The starting design is a 64-residue, three-helix minibinder against the bacterial endolytic peptidoglycan transglycosylase RlpA.

Target: MQQKTVSTPQPGVCNGPSVEISGADPHYETPNATANQDYERDGKSYKIVQDPSNFTQTGLAAIYDAEPNSNLTASGEAFDPTQLTAAHPTLPIPSYVRVTNVANGRMIVVRINDRGPYGTDRVISLSRASADRLNTSNNTKVRIDPIIVAADGSLSGPGMACTTVAKTNLCATCPSGS

Starting design: NEDSDEMIQIFIEMEDEEELFNNMKYNFQYIPKSEEELKYYEEKLKKSPRAAKIFERVMRELRQ

Here is the predicted structure of the unmutated complex.
């Protein structure tokens, strides 16, 4: 007797279909050798994550409190609060992470291009655009799951679990006659 | 400080021991804490036997 059931698919993987997330578009980028050196700051030793494949963090997010183009990020880029970027003290630069707002379940991919935050137990500092897309505030609990981009462009890592990264629907993918 | 107290509450509320272990390990490994800060964490985590057990496990691995 039994049984037919409307059960979830796959044991031990995901229950239900993959959730599509959006944000920054992960692609392979050459590691930034200068930004990925271990460093010391205020008497503390920061060691850069070498293998993020099992990395996970949950904690409070901060939001960048800086004007556009007021500083260069650790990657040497001008800070742009309209880009979907974030700072992390030790994740590789550049790299991509899925950030989940734990309270509302929103998820977005952001590009790590800077170091910090410092002087705090907060785990990540989000650009204004990233925080807005997540509907976050300075007291928002987030989960960070890295996305690993291989040289051939394939995506893996904990940030890909039960998710896919959506492509934009805009003409950024238009044919070359653009 | 208030950030440390919030992080302590996050650890106490994690019920899955392996999730807690991984989160605590990566936080302490990749957001470095002074010895005074670690003592503060140790003291406050005692209110949860699960979190205190996991803290001891994490510190054993990080000090190895």
């Amino acid at each position: 007797m039994q049984q037919k059931t409307v059960s979830t698919p796959q044991p031990g993987v995901c229950n239900g279909p993959s959730v599509e997330i959006s944000g920054a578009d992960p692609h392979y980028e050459t590691p930034n050798a200068t930004a990925n050196q271990d460093y010391e700051r205020d008497g503390k030793s920061y060691k850069i994550v070498q293998d993020p494949s099992n990395f996970t963090q949950t904690g409070l997010a901060a939001i960048y409190d800086a004007e556009p183009n007021s500083n260069l990020t650790a990657s040497g880029e001008a800070f742009d609060p309209t880009q979907l970027t974030a700072a992390h003290p030790t994740l590789p630069i550049p790299s991509y992470v899925r950030v989940t707002n734990v309270a509302n379940g929103r998820m977005i991919v952001v590009r790590i291009n800077d170091r910090g935050p410092y002087g705090t137990d907060r785990v990540i500092s989000l650009s204004r655009a990233s925080a807005d897309r997540l509907n976050t505030s300075n007291n928002t609990k987030v989960r960070i799951d890295p996305i690993i981009v291989a040289a051939d462009g394939s995506l893996s890592g904990p940030g890909m679990a039960c998710t896919t990264v959506a492509k934009t629907n805009l003409c950024a993918t238009c044919p070359s006659g653009s | 400080n208030e950030d440390s107290d919030e992080m302590i509450q996050i650890f106490i509320e994690m019920e899955d021991e392996e999730e807690l272990f991984n989160n605590m390990k990566y936080n302490f490994q990749y957001i470095p804490k002074s010895e005074e800060e670690l003592k503060y964490y140790e003291e406050k985590l005692k209110k949860s036997p699960r979190a205190a057990k996991i803290f001891e496990r994490v510190m054993r691995e990080l000090r190895q």

Binder helix 1 lies against target G59, L60, K141 and the T120–R122 loop. Helix 2 follows target N54–T58, and the subsequent loop and helix 3 reach target K44, Y46, D121 and V123. All structures and binding effects here are computed judgments of a modelled interface, not measurements.

The first candidate is Y26N/Y30A, in helix 2. Binder Y26 rests against target N54 and F55, while Y30 contacts target V49, F55 and T90, with a backbone hydrogen bond to T90. Following Y26N/Y30A, the target is predicted to be bound better, and this becomes the parent sequence. N26 hydrogen-bonds to the target backbone at N54 and T56, and both new residues touch F55. Smaller side chains may fit here more easily, though neither mutation can be credited alone.

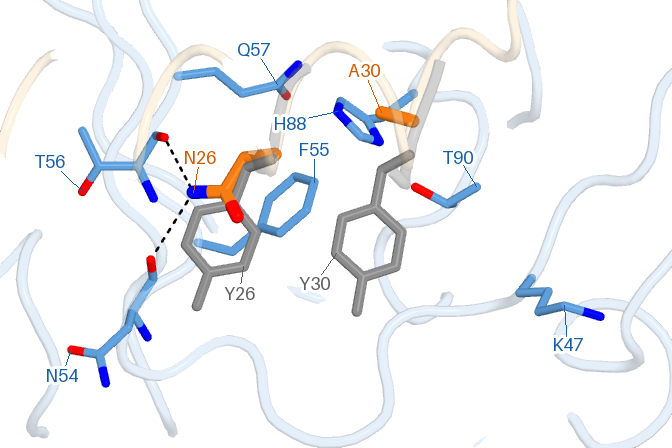
Y26N/Y30A near target N54, F55, T56 and T90, with old side chains gray, new ones orange and target residues blue. These views use one predicted model apiece and draw its polar contacts as dashes; the description keeps to bonds found in a majority of the models.

N26F/Y41N replaces that asparagine together with Y41 in helix 3, which hydrogen-bonds to target D121. Introduced into this binder, the pair is a large predicted setback. The variant cannot be placed reliably on the target. Phenylalanine lacks the hydrogen-bonding amide and N41 may be too short to reach D121, so either could be responsible.

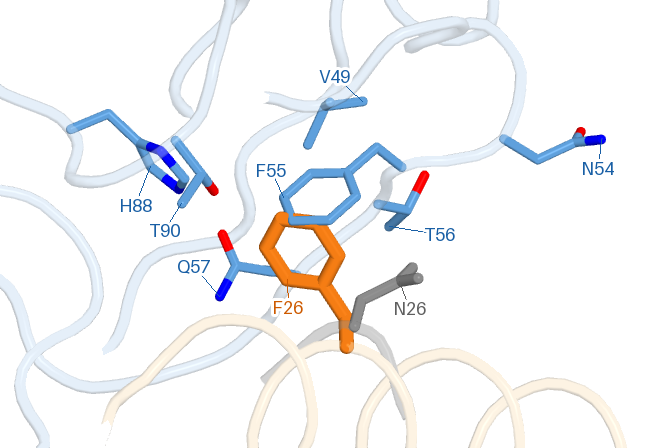
N26F overlaid on the parent's pose, near target N54, F55 and T56.

P32Q changes a loop proline that leans on target K44 and Y46 and hydrogen-bonds to K44 through its backbone. In silico, affinity declines sharply relative to the parent sequence. Q32 keeps K44 and bonds to the target's S45 backbone but loses Y46, and the salt bridge from binder E37 to K44 disappears. Proline's rigid ring may hold this loop in shape.

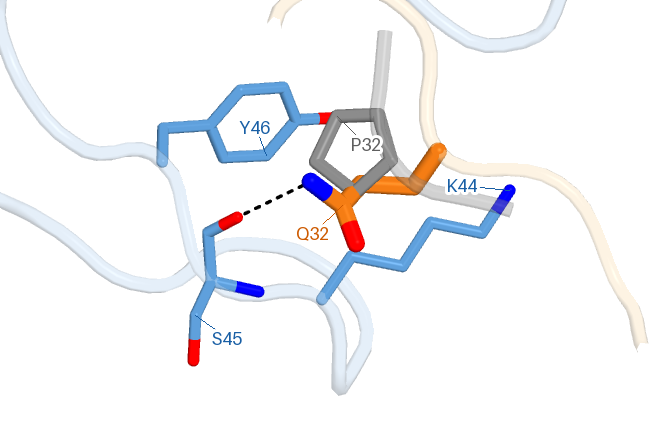
P32Q beside target K44, S45 and Y46.

M7Q alters a helix 1 methionine lying against target G59. Incorporating it is expected to boost affinity, and it joins the parent sequence. Q7 hydrogen-bonds to the backbone of target T58, and binder N22 to that of target N54, although binder S4 loses its backbone bond to target D121. An amide probably suits the exposed strand backbone better than methionine does.

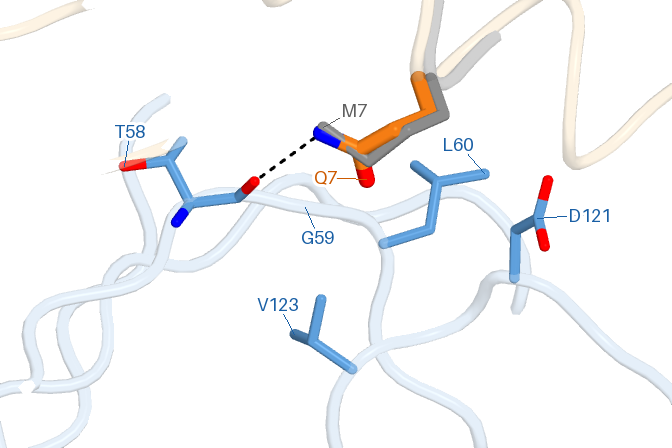
M7Q beside target T58, G59 and L60.

P32Q is now tried on the parent carrying Q7, where the proline still touches target K44 and Y46. The computed binding verdict is strongly unfavorable. Glutamine again engages K44 and S45 without Y46, and binder N22 loses its bond to target N54. Added hydrogen bonds apparently cannot replace the proline's fit.

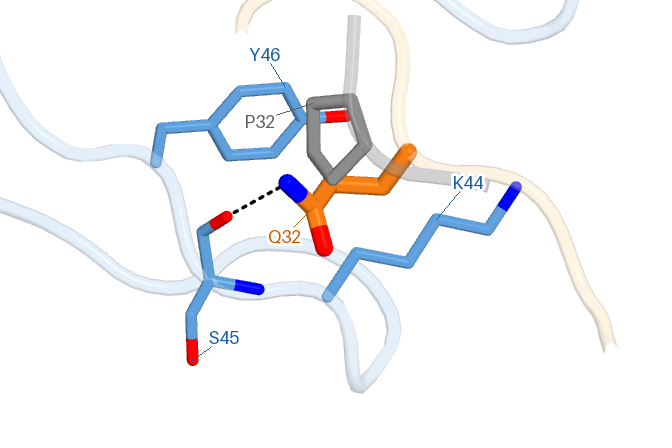
P32Q with target K44, S45 and Y46 drawn.

M14A trims a methionine that follows helix 1 and contacts target T58. What this does to predicted binding is reduce it greatly. No dependable bound arrangement emerges. The long side chain may be needed to cover T58 or to support the binder's own fold.

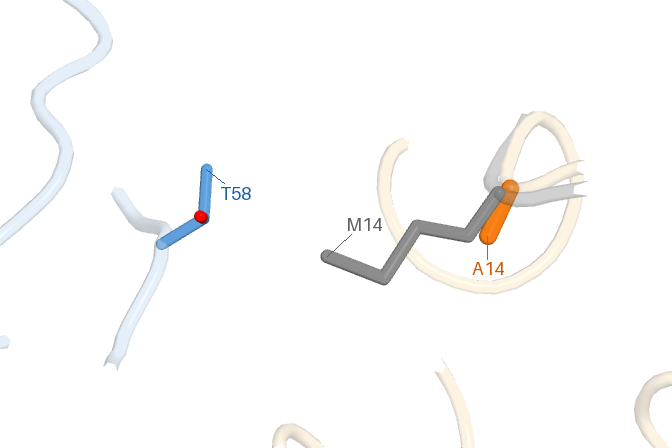
M14A superimposed on the parent's pose, beside target T58.

N26V/Y41N replaces the side chains that hydrogen-bond to the target's N54 and T56 backbone and to its D121. Following these mutations, the target is predicted to be bound far worse, and the binder's placement is uncertain. Valine offers no side-chain hydrogen bonds and is a poor helix former. However, both candidates that replace N26 also carry Y41N, so the cause remains unresolved.

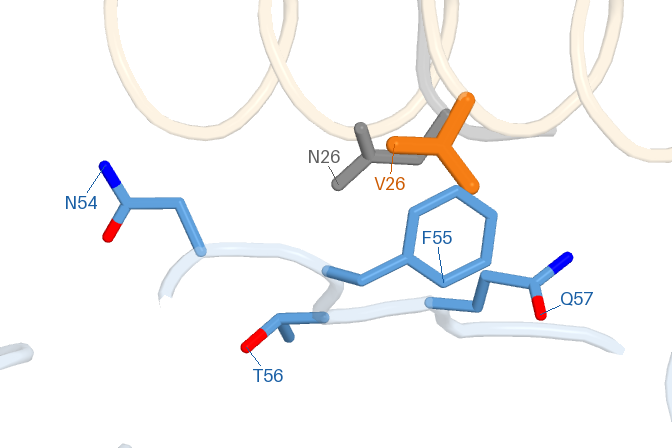
N26V overlaid on the parent's pose, near target N54–Q57.

E6A shortens a helix 1 glutamate that sits against target L60. Introduced into this binder, it is a predicted improvement and is carried forward. A6 keeps the L60 contact, and binder S4 regains its backbone bond to target D121. Alanine plausibly helps by favoring the helix and removing a charge beside a hydrophobic residue.

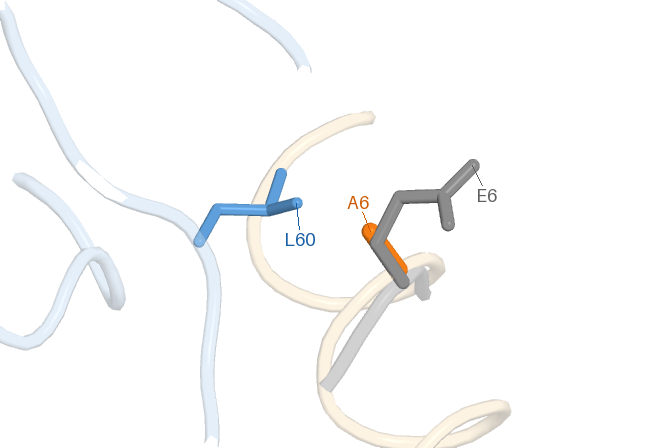
E6A next to target L60.

M14L puts a branched hydrophobic residue in place of the methionine touching target T58. In silico, affinity declines relative to the parent sequence. L14 finds no lasting contact with the target. Taken with M14A, this suggests that bulk helps somewhat but that methionine's reach and flexibility also matter.

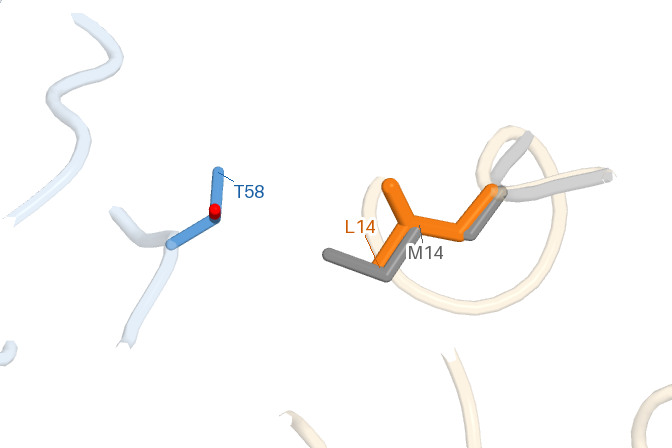
M14L next to target T58.

E37K reverses the charge of a helix 3 residue that forms a salt bridge with target K44. Incorporating it is expected to leave affinity about the same, and the parent sequence stays. K37 pairs with target D121 instead, while hydrogen bonds from binder S4, N23 and P32 are lost. The new salt bridge may roughly offset these losses.

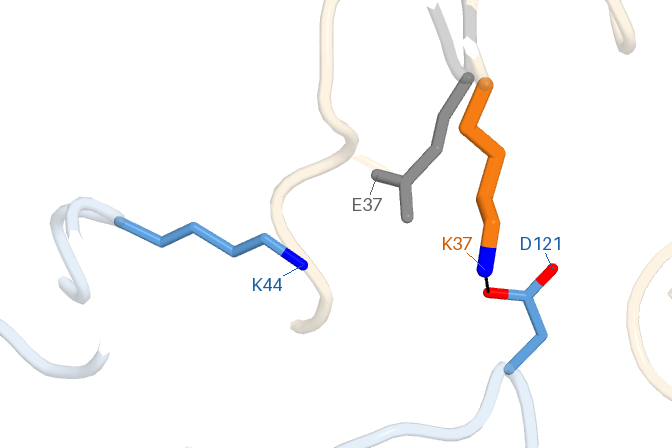
E37K with target K44 and D121.

P32K replaces the loop proline resting on target K44 and Y46. Looking at this candidate, the modelled verdict is strongly unfavorable. K32 pairs backbone to backbone with target S45, as binder A30 does with target K47, while helix 1 loses contacts with target D121 and R122. As with glutamine, the loop seems to settle differently at a cost elsewhere.

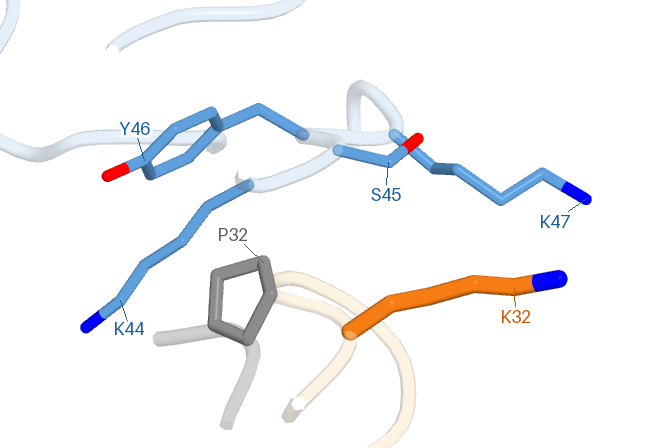
P32K alongside target K44–K47.

I31V removes a methyl group from a loop isoleucine that contacts target D121 and V123. What the variant does to computed binding is reduce it severely. Its position on the target is too uncertain to read contacts from. Such sensitivity suggests that isoleucine fills this space closely.

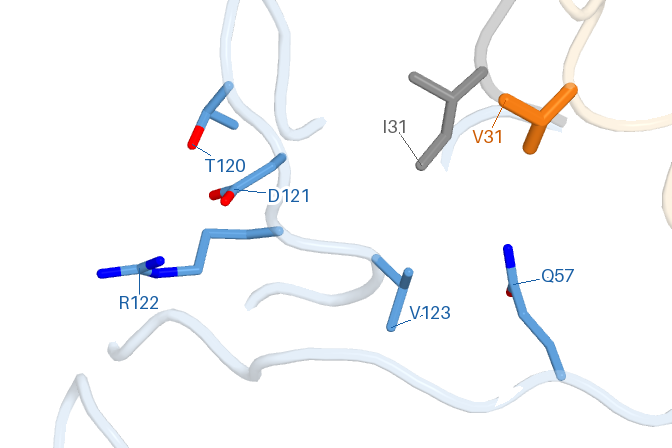
I31V near target T120–V123.

I31M/S34A changes the same isoleucine, against target D121 and V123, plus a loop serine that only grazes target K44. Following this pair, predicted binding is far weaker, with no trustworthy placement. A need for isoleucine's shape would fit both this result and I31V, but S34A may contribute.

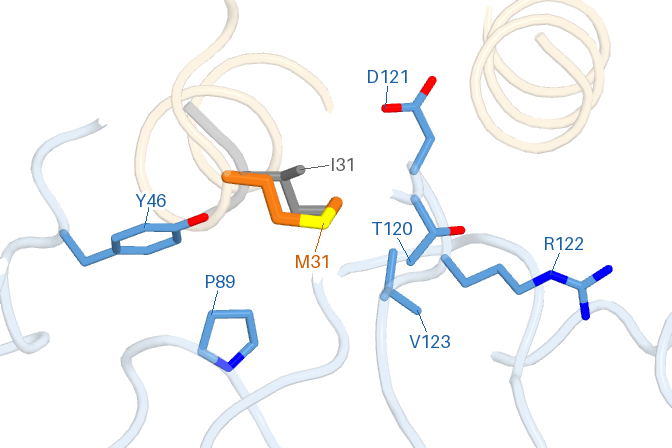
I31M laid over the parent's pose, near target Y46, P89, D121 and V123.

I10V/A30E alters a helix 1 isoleucine touching target T58, G59 and K141, and the helix 2 alanine against target F55. Introduced together, they are a major predicted setback. V10 loses G59. E30 keeps F55 and hydrogen-bonds to target T90, yet binder N22 loses its bonds to target N54 and T56, and N26 its bond to N54. Looser helix 1 packing or a nudged helix 2 could each explain the result.

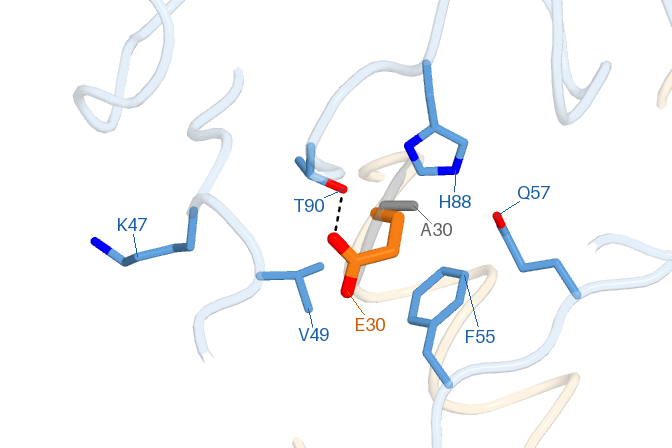
A30E near target V49, F55 and T90.

S4A/E37P changes a helix 1 serine that hydrogen-bonds to target D121 and the helix 3 glutamate paired with target K44. In silico, affinity falls steeply. A4 retains only the backbone bond, P37 makes no persistent contact, and binder M14 and N22 lose their hold on the target. Since E37K gives up the K44 bridge at little cost, helix distortion by proline or loss of the serine hydroxyl may matter more, though neither is tested alone.

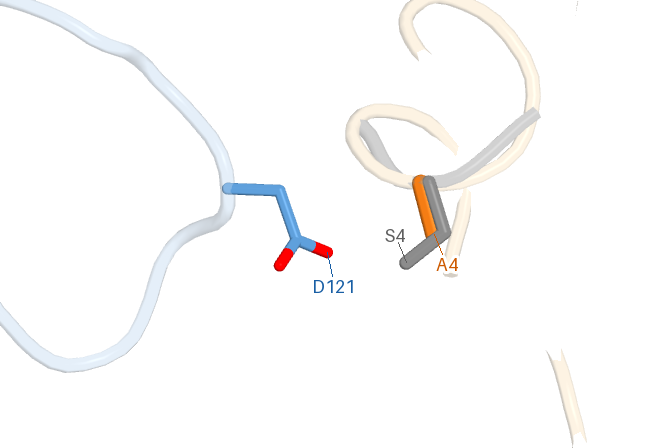
S4A beside target D121.

The best design carries E6A/M7Q/Y26N/Y30A. Its interface is confidently modelled, and it is predicted to bind far better than the start.

Final design: NEDSDAQIQIFIEMEDEEELFNNMKNNFQAIPKSEEELKYYEEKLKKSPRAAKIFERVMRELRQ

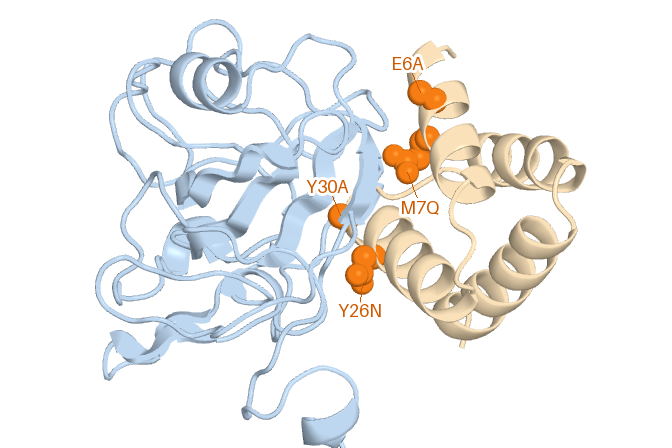
The final complex, with the target pale blue, the binder pale orange and side chains that differ from the start as orange spheres.

Against this target, the predictions favor amide side chains along the exposed N54–T58 backbone, supplied by binder Q7, N22, N23 and N26. They favor alanine at binder position 6 against target L60 and, together with N26, at position 30 against target F55. They also favor keeping particular nonpolar shapes: binder M14 on target T58, I31 on D121 and V123, and P32 on K44 and Y46. Binder S4 and Y41, which hydrogen-bond to target D121, and the hydrophobic I10 appear worth retaining, though that evidence comes only from paired mutations. Binder position 37 accepts either glutamate or lysine, each finding an oppositely charged partner. The predictions disfavor trading P32 for extra hydrogen bonds, even conservative replacements of M14 or I31, and possibly proline in helix 3.